The target was the NifU-like protein from Coxiellaceae.

Target sequence: MNYSKEVLDCFFSVRHSGVLMREHSQIKRGEIGTRDQGYVCKLHVRYELDEIKEAKFQAYGSVLAISACEYVCRWLENKTFKDAKKLTAIHICEKLNLSACETYVALIIERLCKKTLKD

Starting minibinder sequence: MTKEERKAKVREIYEKRMAELNSVDPNDKKGAVKVIKEFVKEVLEVMKGQPDYDLLAMLGEVVTKEAKTKLPDNEAKEILKEVKTGINILLTTN

This is the structural model for those sequences.
């Protein structure tokens, strides 16, 4: 089994793990998966006007899920909501150099982002 | 050792041992077992005193896939039991 360099770079350098708990801040939250499905991924974004200022995630039990969430948090920061909504599973696959059997993670994390960023 | 130093060390161990494992002759099951066991031992030793649940999840995921891909079912089950035991010891002594 060989994870890509891009996956390893994210997994071993997680900087966006956590939650956003500021009571008076504008925060959007999303969640996908359940313990019964074998995965839970959560995404929090703090924004000012239409710009994402900070992103945090929680992901359990998967190198690929942790890596994809970390990459997405890095990418989301300083994006407008308009630009952030352009994120696709294809973008995630290309940036993390995912193999064909790994693409399901990109689909899950794309869906998580869309749920988190919806009005 | 800091959290960043532990992660760097584990990444070094991962890259070294996966390269070794990929070079083992597919018919050399004893060679594969040896490399997997050394990988497990080294990763657990780095975390002694400071468990990291993401690194433990990575250890379990990697060993599970490599053992199931490269070894007969009985040997794979034995290695997975050893990993669970090592993790339990690490978590109960720290």
């Amino acid at each position: 089994m060989n994870y890509s360099k891009e996956v390893l770079d994210c997994f071993f350098s997680v900087r966006h793990s956590g939650v956003l708990m500021r009571e008076h801040s504008q925060i959007k939250r999303g969640e996908i998966g359940t313990r019964d499905q074998g995965y839970v991924c959560k995404l929090h974004v703090r924004y000012e006007l239409d710009e994402i200022k900070e992103a945090k995630f929680q992901a359990y039990g998967s190198v690929l899920a942790i890596s994809a969430c970390e990459y997405v948090c890095r990418w989301l920061e300083n994006k407008t909501f308009k630009d952030a909504k352009k994120l696709t599973a294809i973008h995630i696959c290309e940036k993390l150099n995912l193999s064909a059997c790994e693409t399901y993670v990109a689909l899950i994390i794309e869906r998580l982002c869309k749920k988190t960023l919806k009005d | 050792m800091t959290k960043e130093e532990r992660k760097a060390k584990v990444r070094e161990i991962y890259e070294k041992r996966m390269a070794e494992l990929n070079s083992v002759d597919p018919n050399d099951k004893k060679g594969a077992v040896k490399v997997i066991k050394e990988f497990v031992k080294e990763v657990l030793e780095v975390m002694k005193g400071q468990p990291d649940y993401d690194l433990l999840a990575m250890l379990g995921e990697v060993v599970t896939k490599e053992a199931k891909t490269k070894l007969p079912d009985n040997e794979a089950k034995e290695i997975l039991k050893e990993v669970k035991t090592g993790i339990n010891i690490l978590l109960t002594t720290n």

All structures and outcomes described here were predicted rather than measured, and real binding may differ.

The first mutant, D54P+E61D, had lower predicted affinity than the starting design, which remained the parent, the best design so far. In binder helix 3, D54 had packed against target F11 and I66, whereas proline reached only F11. The shorter D61 kept a hydrogen bond to the target V63 backbone but lost the one to Y3, and binder E66 let go of target M1. Either mutation could have been responsible.

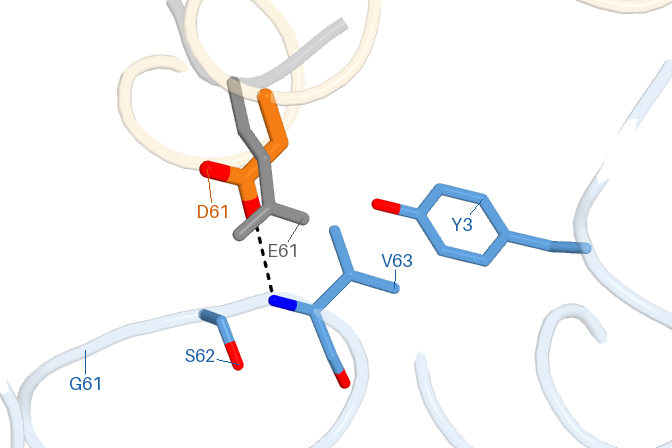
E61D is shown with the old side chain in gray, the new one in orange, and target Y3, G61, S62 and V63 in blue. Only one of the repeated predictions is pictured each time, with dashes for its possible hydrogen bonds; a bond that most other predictions lack is treated as absent in the text.

R11M+E61L was predicted to destabilize the complex severely. In the parent, R11 of helix 1 lay against target L8 and F12 and formed a salt bridge with D9. The mutant could not be placed reliably on the target, plausibly because nonpolar side chains could replace neither that bridge nor the hydrogen bonds of binder E61.

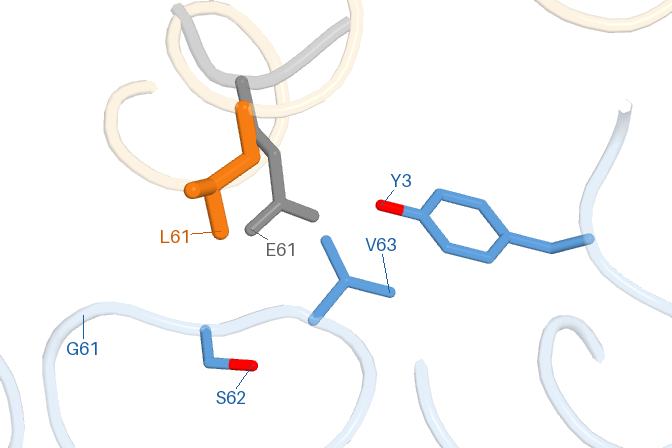
E61L is shown with target Y3, G61, S62 and V63.

K7A+Y53R was expected to enhance affinity and became the parent. Alanine touched target F12 as lysine had, and neither residue at binder position 53 made a consistent contact. Binder M58 gained contact with target F12, while binder E66 lost its packing on target M1. These small changes did not clearly explain the gain.

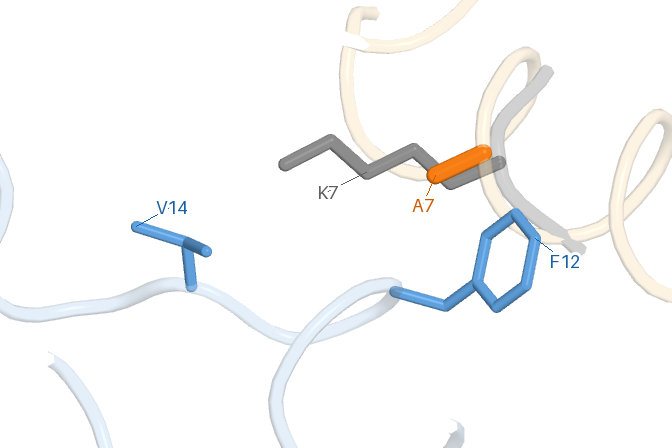
K7A is shown with target F12 and V14.

V43T+D54N+M58L raised predicted affinity and was carried forward. L58 kept the methionine's contacts with target F11, F12 and V63 and added Y3, suggesting that branched leucine fitted this hydrophobic patch better, although binder L55 lost contact with target F11. N54 packed as aspartate had, without the charge, and T43 in helix 2 had no persistent target contact. The individual contributions were not separated.

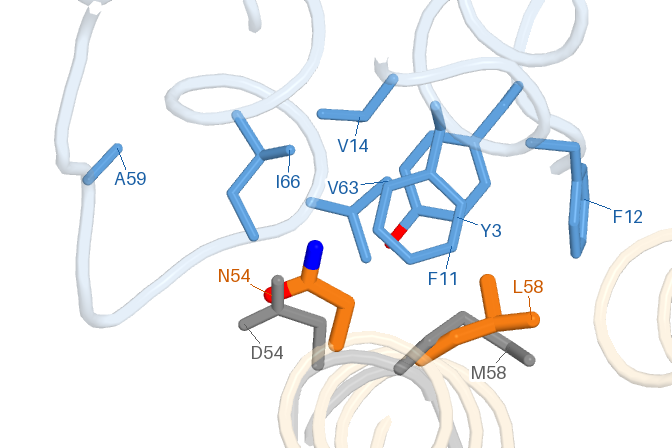
M58L+D54N is shown with target residues including Y3, F11, F12, V63 and I66.

A7R+R11K+E61Q was expected to reduce affinity. R7 only grazed target F12 and V14. K11 remained positive but lost the salt bridge to target D9 and the packing on L8, while Q61 bonded to the target backbone at G61 and V63 but no longer to Y3. Even conservative replacements thus seemed unable to reproduce the original polar geometry.

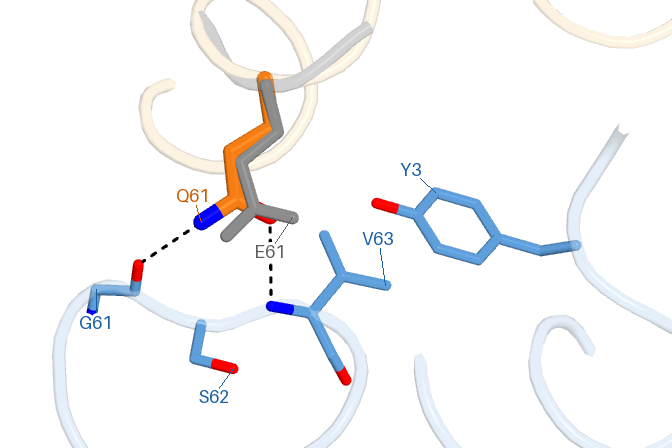
E61Q is shown with target Y3, G61, S62 and V63.

Predicted affinity was much lower for R11F+L58F+K65R. Phenylalanine at binder position 11 still packed against target L8 and F12 but could not pair with D9. F58 additionally reached target L8, and R65 gained hydrogen bonds to target N2 and the M1 backbone. The missing salt bridge, or crowding by the new rings, may have outweighed these additions.

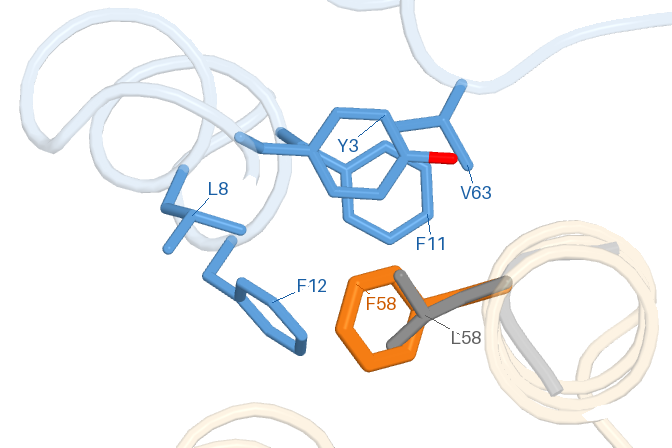
L58F is shown with target Y3, L8, F11, F12 and V63.

E61D+V62M was predicted to destabilize the complex. Here aspartate retained the glutamate's contacts, including the bond to target Y3, while M62 gave up the valine's marginal contact with that tyrosine. Elsewhere, target F11 exchanged binder N54 for L55, and target Y3 exchanged binder L58 for K65. This mixture of gains and losses left the cause unclear.

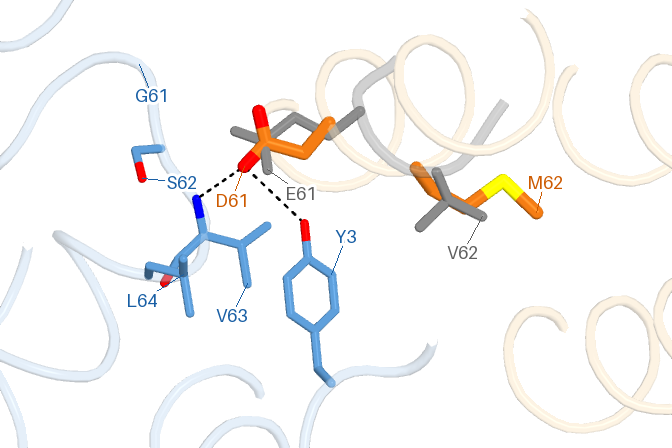
E61D+V62M is shown with target Y3, G61, S62, V63 and L64.

A57Y+L58W was expected to reduce affinity sharply, and no dependable binding arrangement emerged. In the parent, A57 just brushed target V63, and L58 sat among target Y3, F11, F12 and V63. Tryptophan may have been too bulky for that space, consistent with the mutant containing L58F, though the new tyrosine could also have interfered.

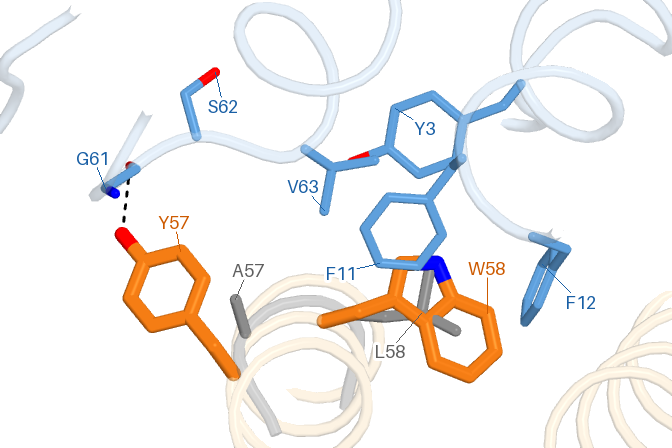
L58W+A57Y is shown with target Y3, F11, F12, G61, S62 and V63.

With R11I+R53Y, predicted affinity fell steeply, and the binder's placement became uncertain. R53 had packed against target Y60 in the parent, but tyrosine at this position had been compatible with a defined interface in the starting design. The likelier cause was therefore R11I, whose short, uncharged side chain could not form a salt bridge with target D9.

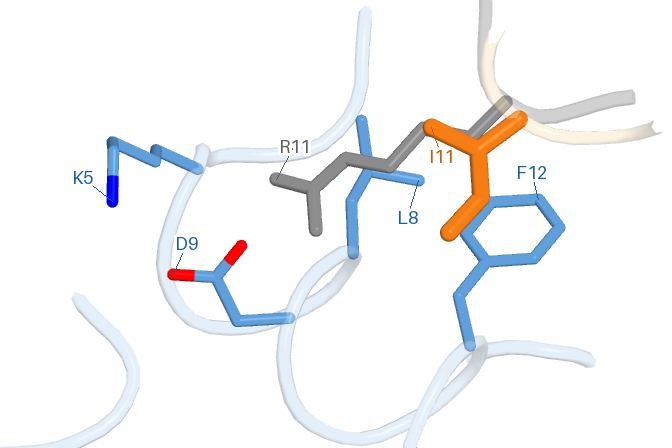
R11I is shown with target K5, L8, D9 and F12.

A7G+R11Y+Y14V was predicted to destabilize the complex greatly, leaving no trustworthy model of its contacts. Binder Y14 had packed against target L8 and hydrogen-bonded to the backbone of Y3, and valine had neither the reach nor the hydroxyl to do the same. R11Y also removed the charge facing target D9, and glycine may have weakened helix 1.

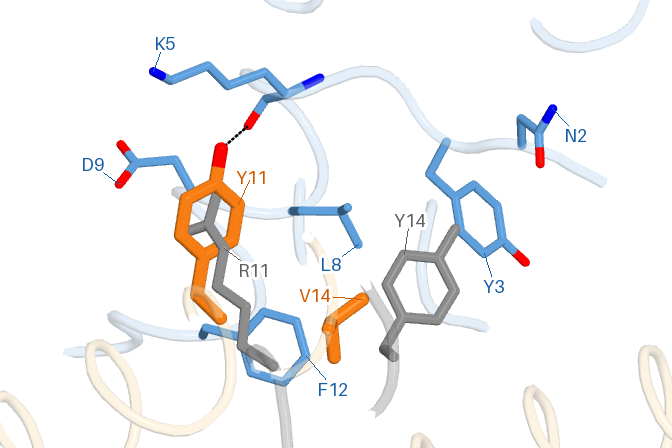
R11Y+Y14V is shown with target N2, Y3, K5, L8, D9 and F12.

L55Y+A57L was predicted to stabilize the complex, and this mutant became the parent. Y55 spanned target F11 and F12, where leucine had touched only F12. L57 covered target G61, S62 and V63, a stretch that alanine had scarcely reached. Binder Y14 gained a hydrogen bond to the target M1 backbone and packing on Y3, and binder N22 bonded to target N2, although binder N54 lost target I66. The larger side chains probably filled out the interface around binder L58.

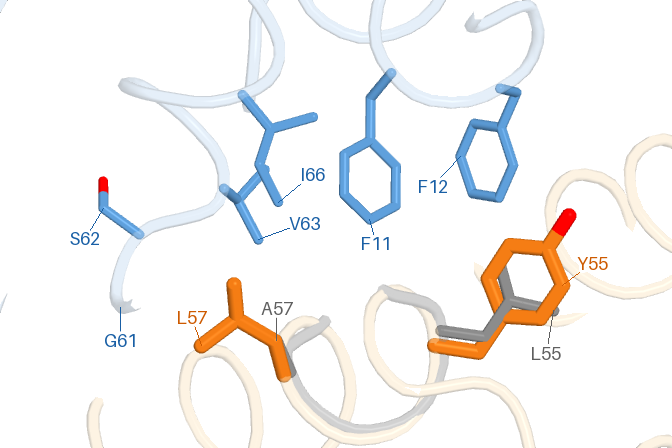
A57L+L55Y is shown with target F11, F12, G61, S62, V63 and I66.

Y14W+E66I had far lower predicted affinity than this new parent. W14 packed against target Y3, F12 and V63 but lost the tyrosine's bonds to the M1 and Y3 backbone. Isoleucine at binder position 66 touched target M1 without the glutamate's hydrogen bond. The binder shifted, and its N54 and Y55 left target F11, suggesting that the bonds to the target's N-terminus had helped to hold it in register.

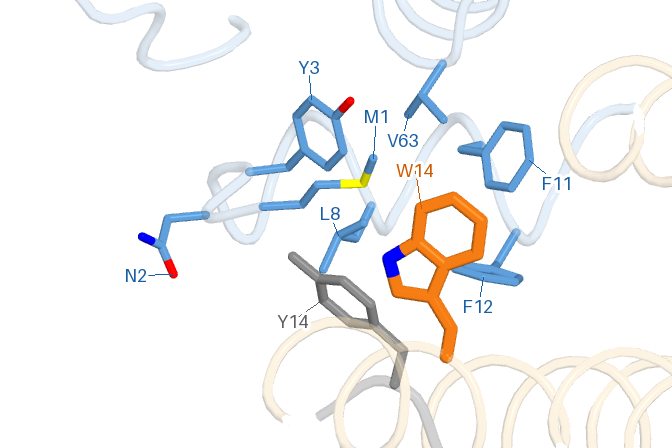
Y14W is shown with target residues including M1, Y3, L8, F12 and V63.

E15Q+L57I+E61I was expected to reduce affinity substantially. Binder position 15 only skimmed target L8 before and after. Both isoleucines packed against target S62 alone, so position 57 lost target G61 and V63, and position 61 lost its hydrogen bonds to target Y3 and the V63 backbone. Depriving these polar groups of a partner may have been particularly costly.

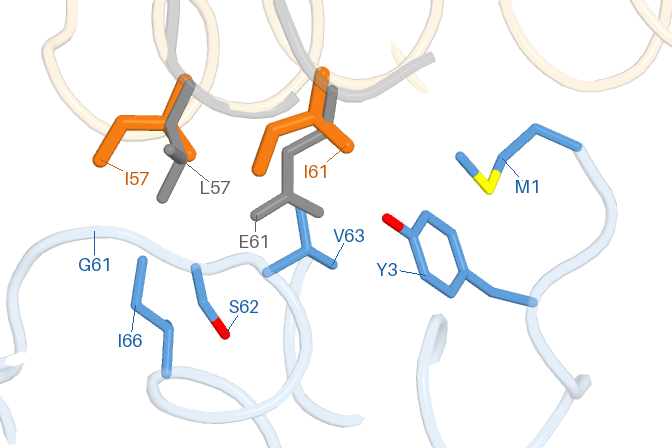
E61I+L57I is shown with target M1, Y3, G61, S62, V63 and I66.

M18L+V62I+E66L was predicted to destabilize the complex strongly. L18 traded a faint contact with target M1 for packing on N2, and I62 remained peripheral. L66 lost both the glutamate's packing on target M1 and its backbone hydrogen bond. The bonds from binder Y14 to target M1 and from binder N22 to target N2 also disappeared, again pointing to a loosened hold on the N-terminus.

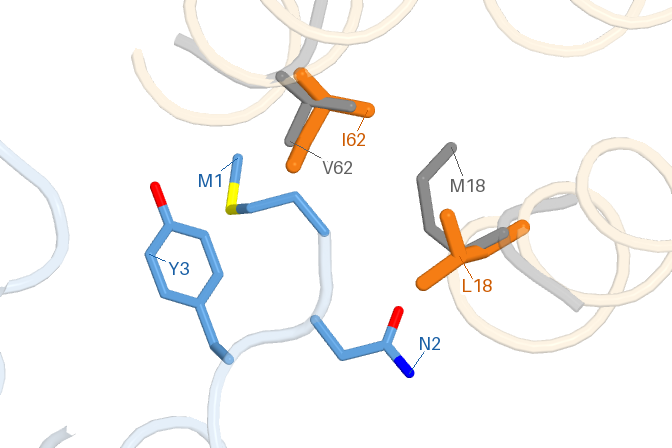
M18L+V62I is shown with target M1, N2 and Y3.

For A7F+N54V, predicted affinity was far lower, and the complex could not be modelled with confidence. A7 had rested against target F12, and N54 against target F11. A large ring may not have fitted at position 7, and β-branched valine may have suited helix 3 poorly, but no contacts were available to support either explanation.

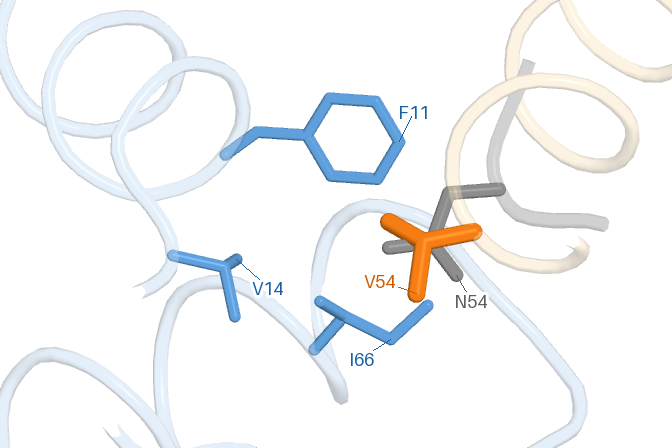
N54V is shown with target F11, V14 and I66.

Y55F+L57I left predicted affinity essentially unchanged, and the parent was retained. F55 kept target F12 but lost F11, I57 kept only target S62, and binder N54 regained target I66. Both mutated positions thus appeared to tolerate similar side chains. This also suggested that E61I, more than L57I, had caused the large loss in E15Q+L57I+E61I.

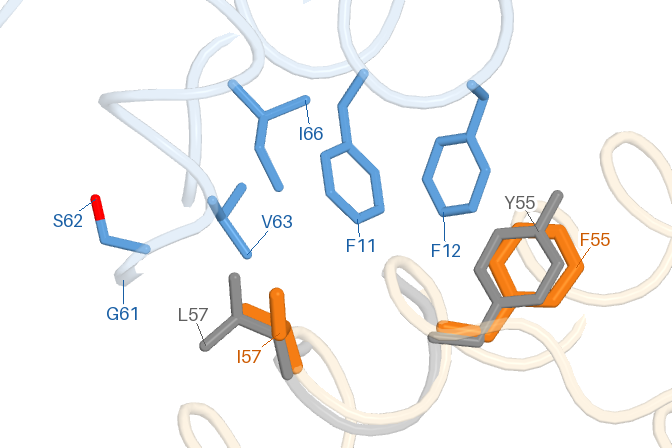
L57I+Y55F is shown with target F11, F12, G61, S62, V63 and I66.

R11Q+E61V was expected to reduce affinity greatly. Q11 kept contact with target F12 but lost L8 and the salt bridge to D9. V61 made only glancing contact with target M1 and Y3, without the glutamate's hydrogen bonds, and binder L58 lost target Y3. The remaining packing apparently could not compensate for the missing polar interactions.

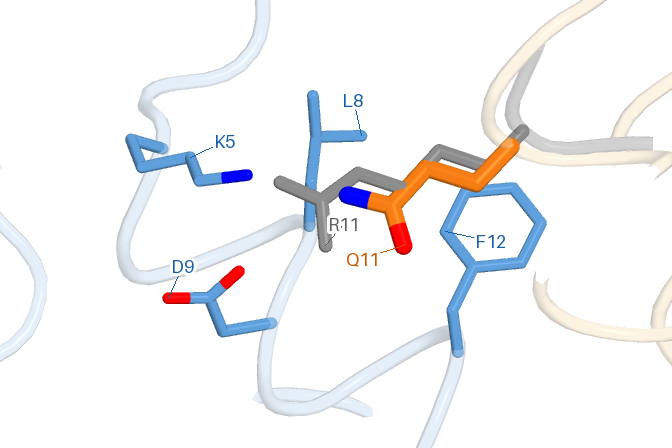
R11Q is shown with target K5, L8, D9 and F12.

The best design overall was therefore the mutant made by L55Y+A57L, which carried K7A+V43T+Y53R+D54N+L55Y+A57L+M58L relative to the start. Its predicted affinity was far higher than that of the starting design, and its interface was modelled with confidence.

Final sequence: MTKEERAAKVREIYEKRMAELNSVDPNDKKGAVKVIKEFVKETLEVMKGQPDRNYLLLLGEVVTKEAKTKLPDNEAKEILKEVKTGINILLTTN

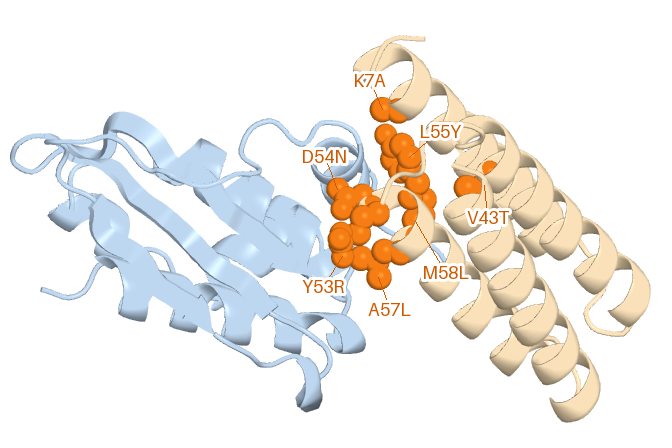
The final complex is shown with the target in pale blue, the binder in pale orange, and the side chains that differ from the start as orange spheres.

Because mutations were always made in groups, the preferences at single positions remained inferences. The predictions favored a hydrophobic centre on binder helix 3, with leucine at 58 against target Y3, F11, F12 and V63. Beside it, they favored an aromatic residue at 55 against target F12 and a leucine-sized aliphatic residue at 57 near target S62. From helix 1, binder A7 and V10 also covered target F12.

Around this centre, the predictions favored specific polar side chains on the binder: arginine at 11 for the salt bridge with target D9, and glutamate at 61 for hydrogen bonds to target Y3 and the V63 backbone. They also favored tyrosine at 14 and glutamate at 66 for the target's N-terminal backbone. Every mutant that replaced any of these had lower predicted affinity, even when the replacement was conservative. The changes to avoid, by these predictions, were large aromatics at 58, proline or valine at 54 and, above all, the exchange of those polar side chains for hydrophobic ones.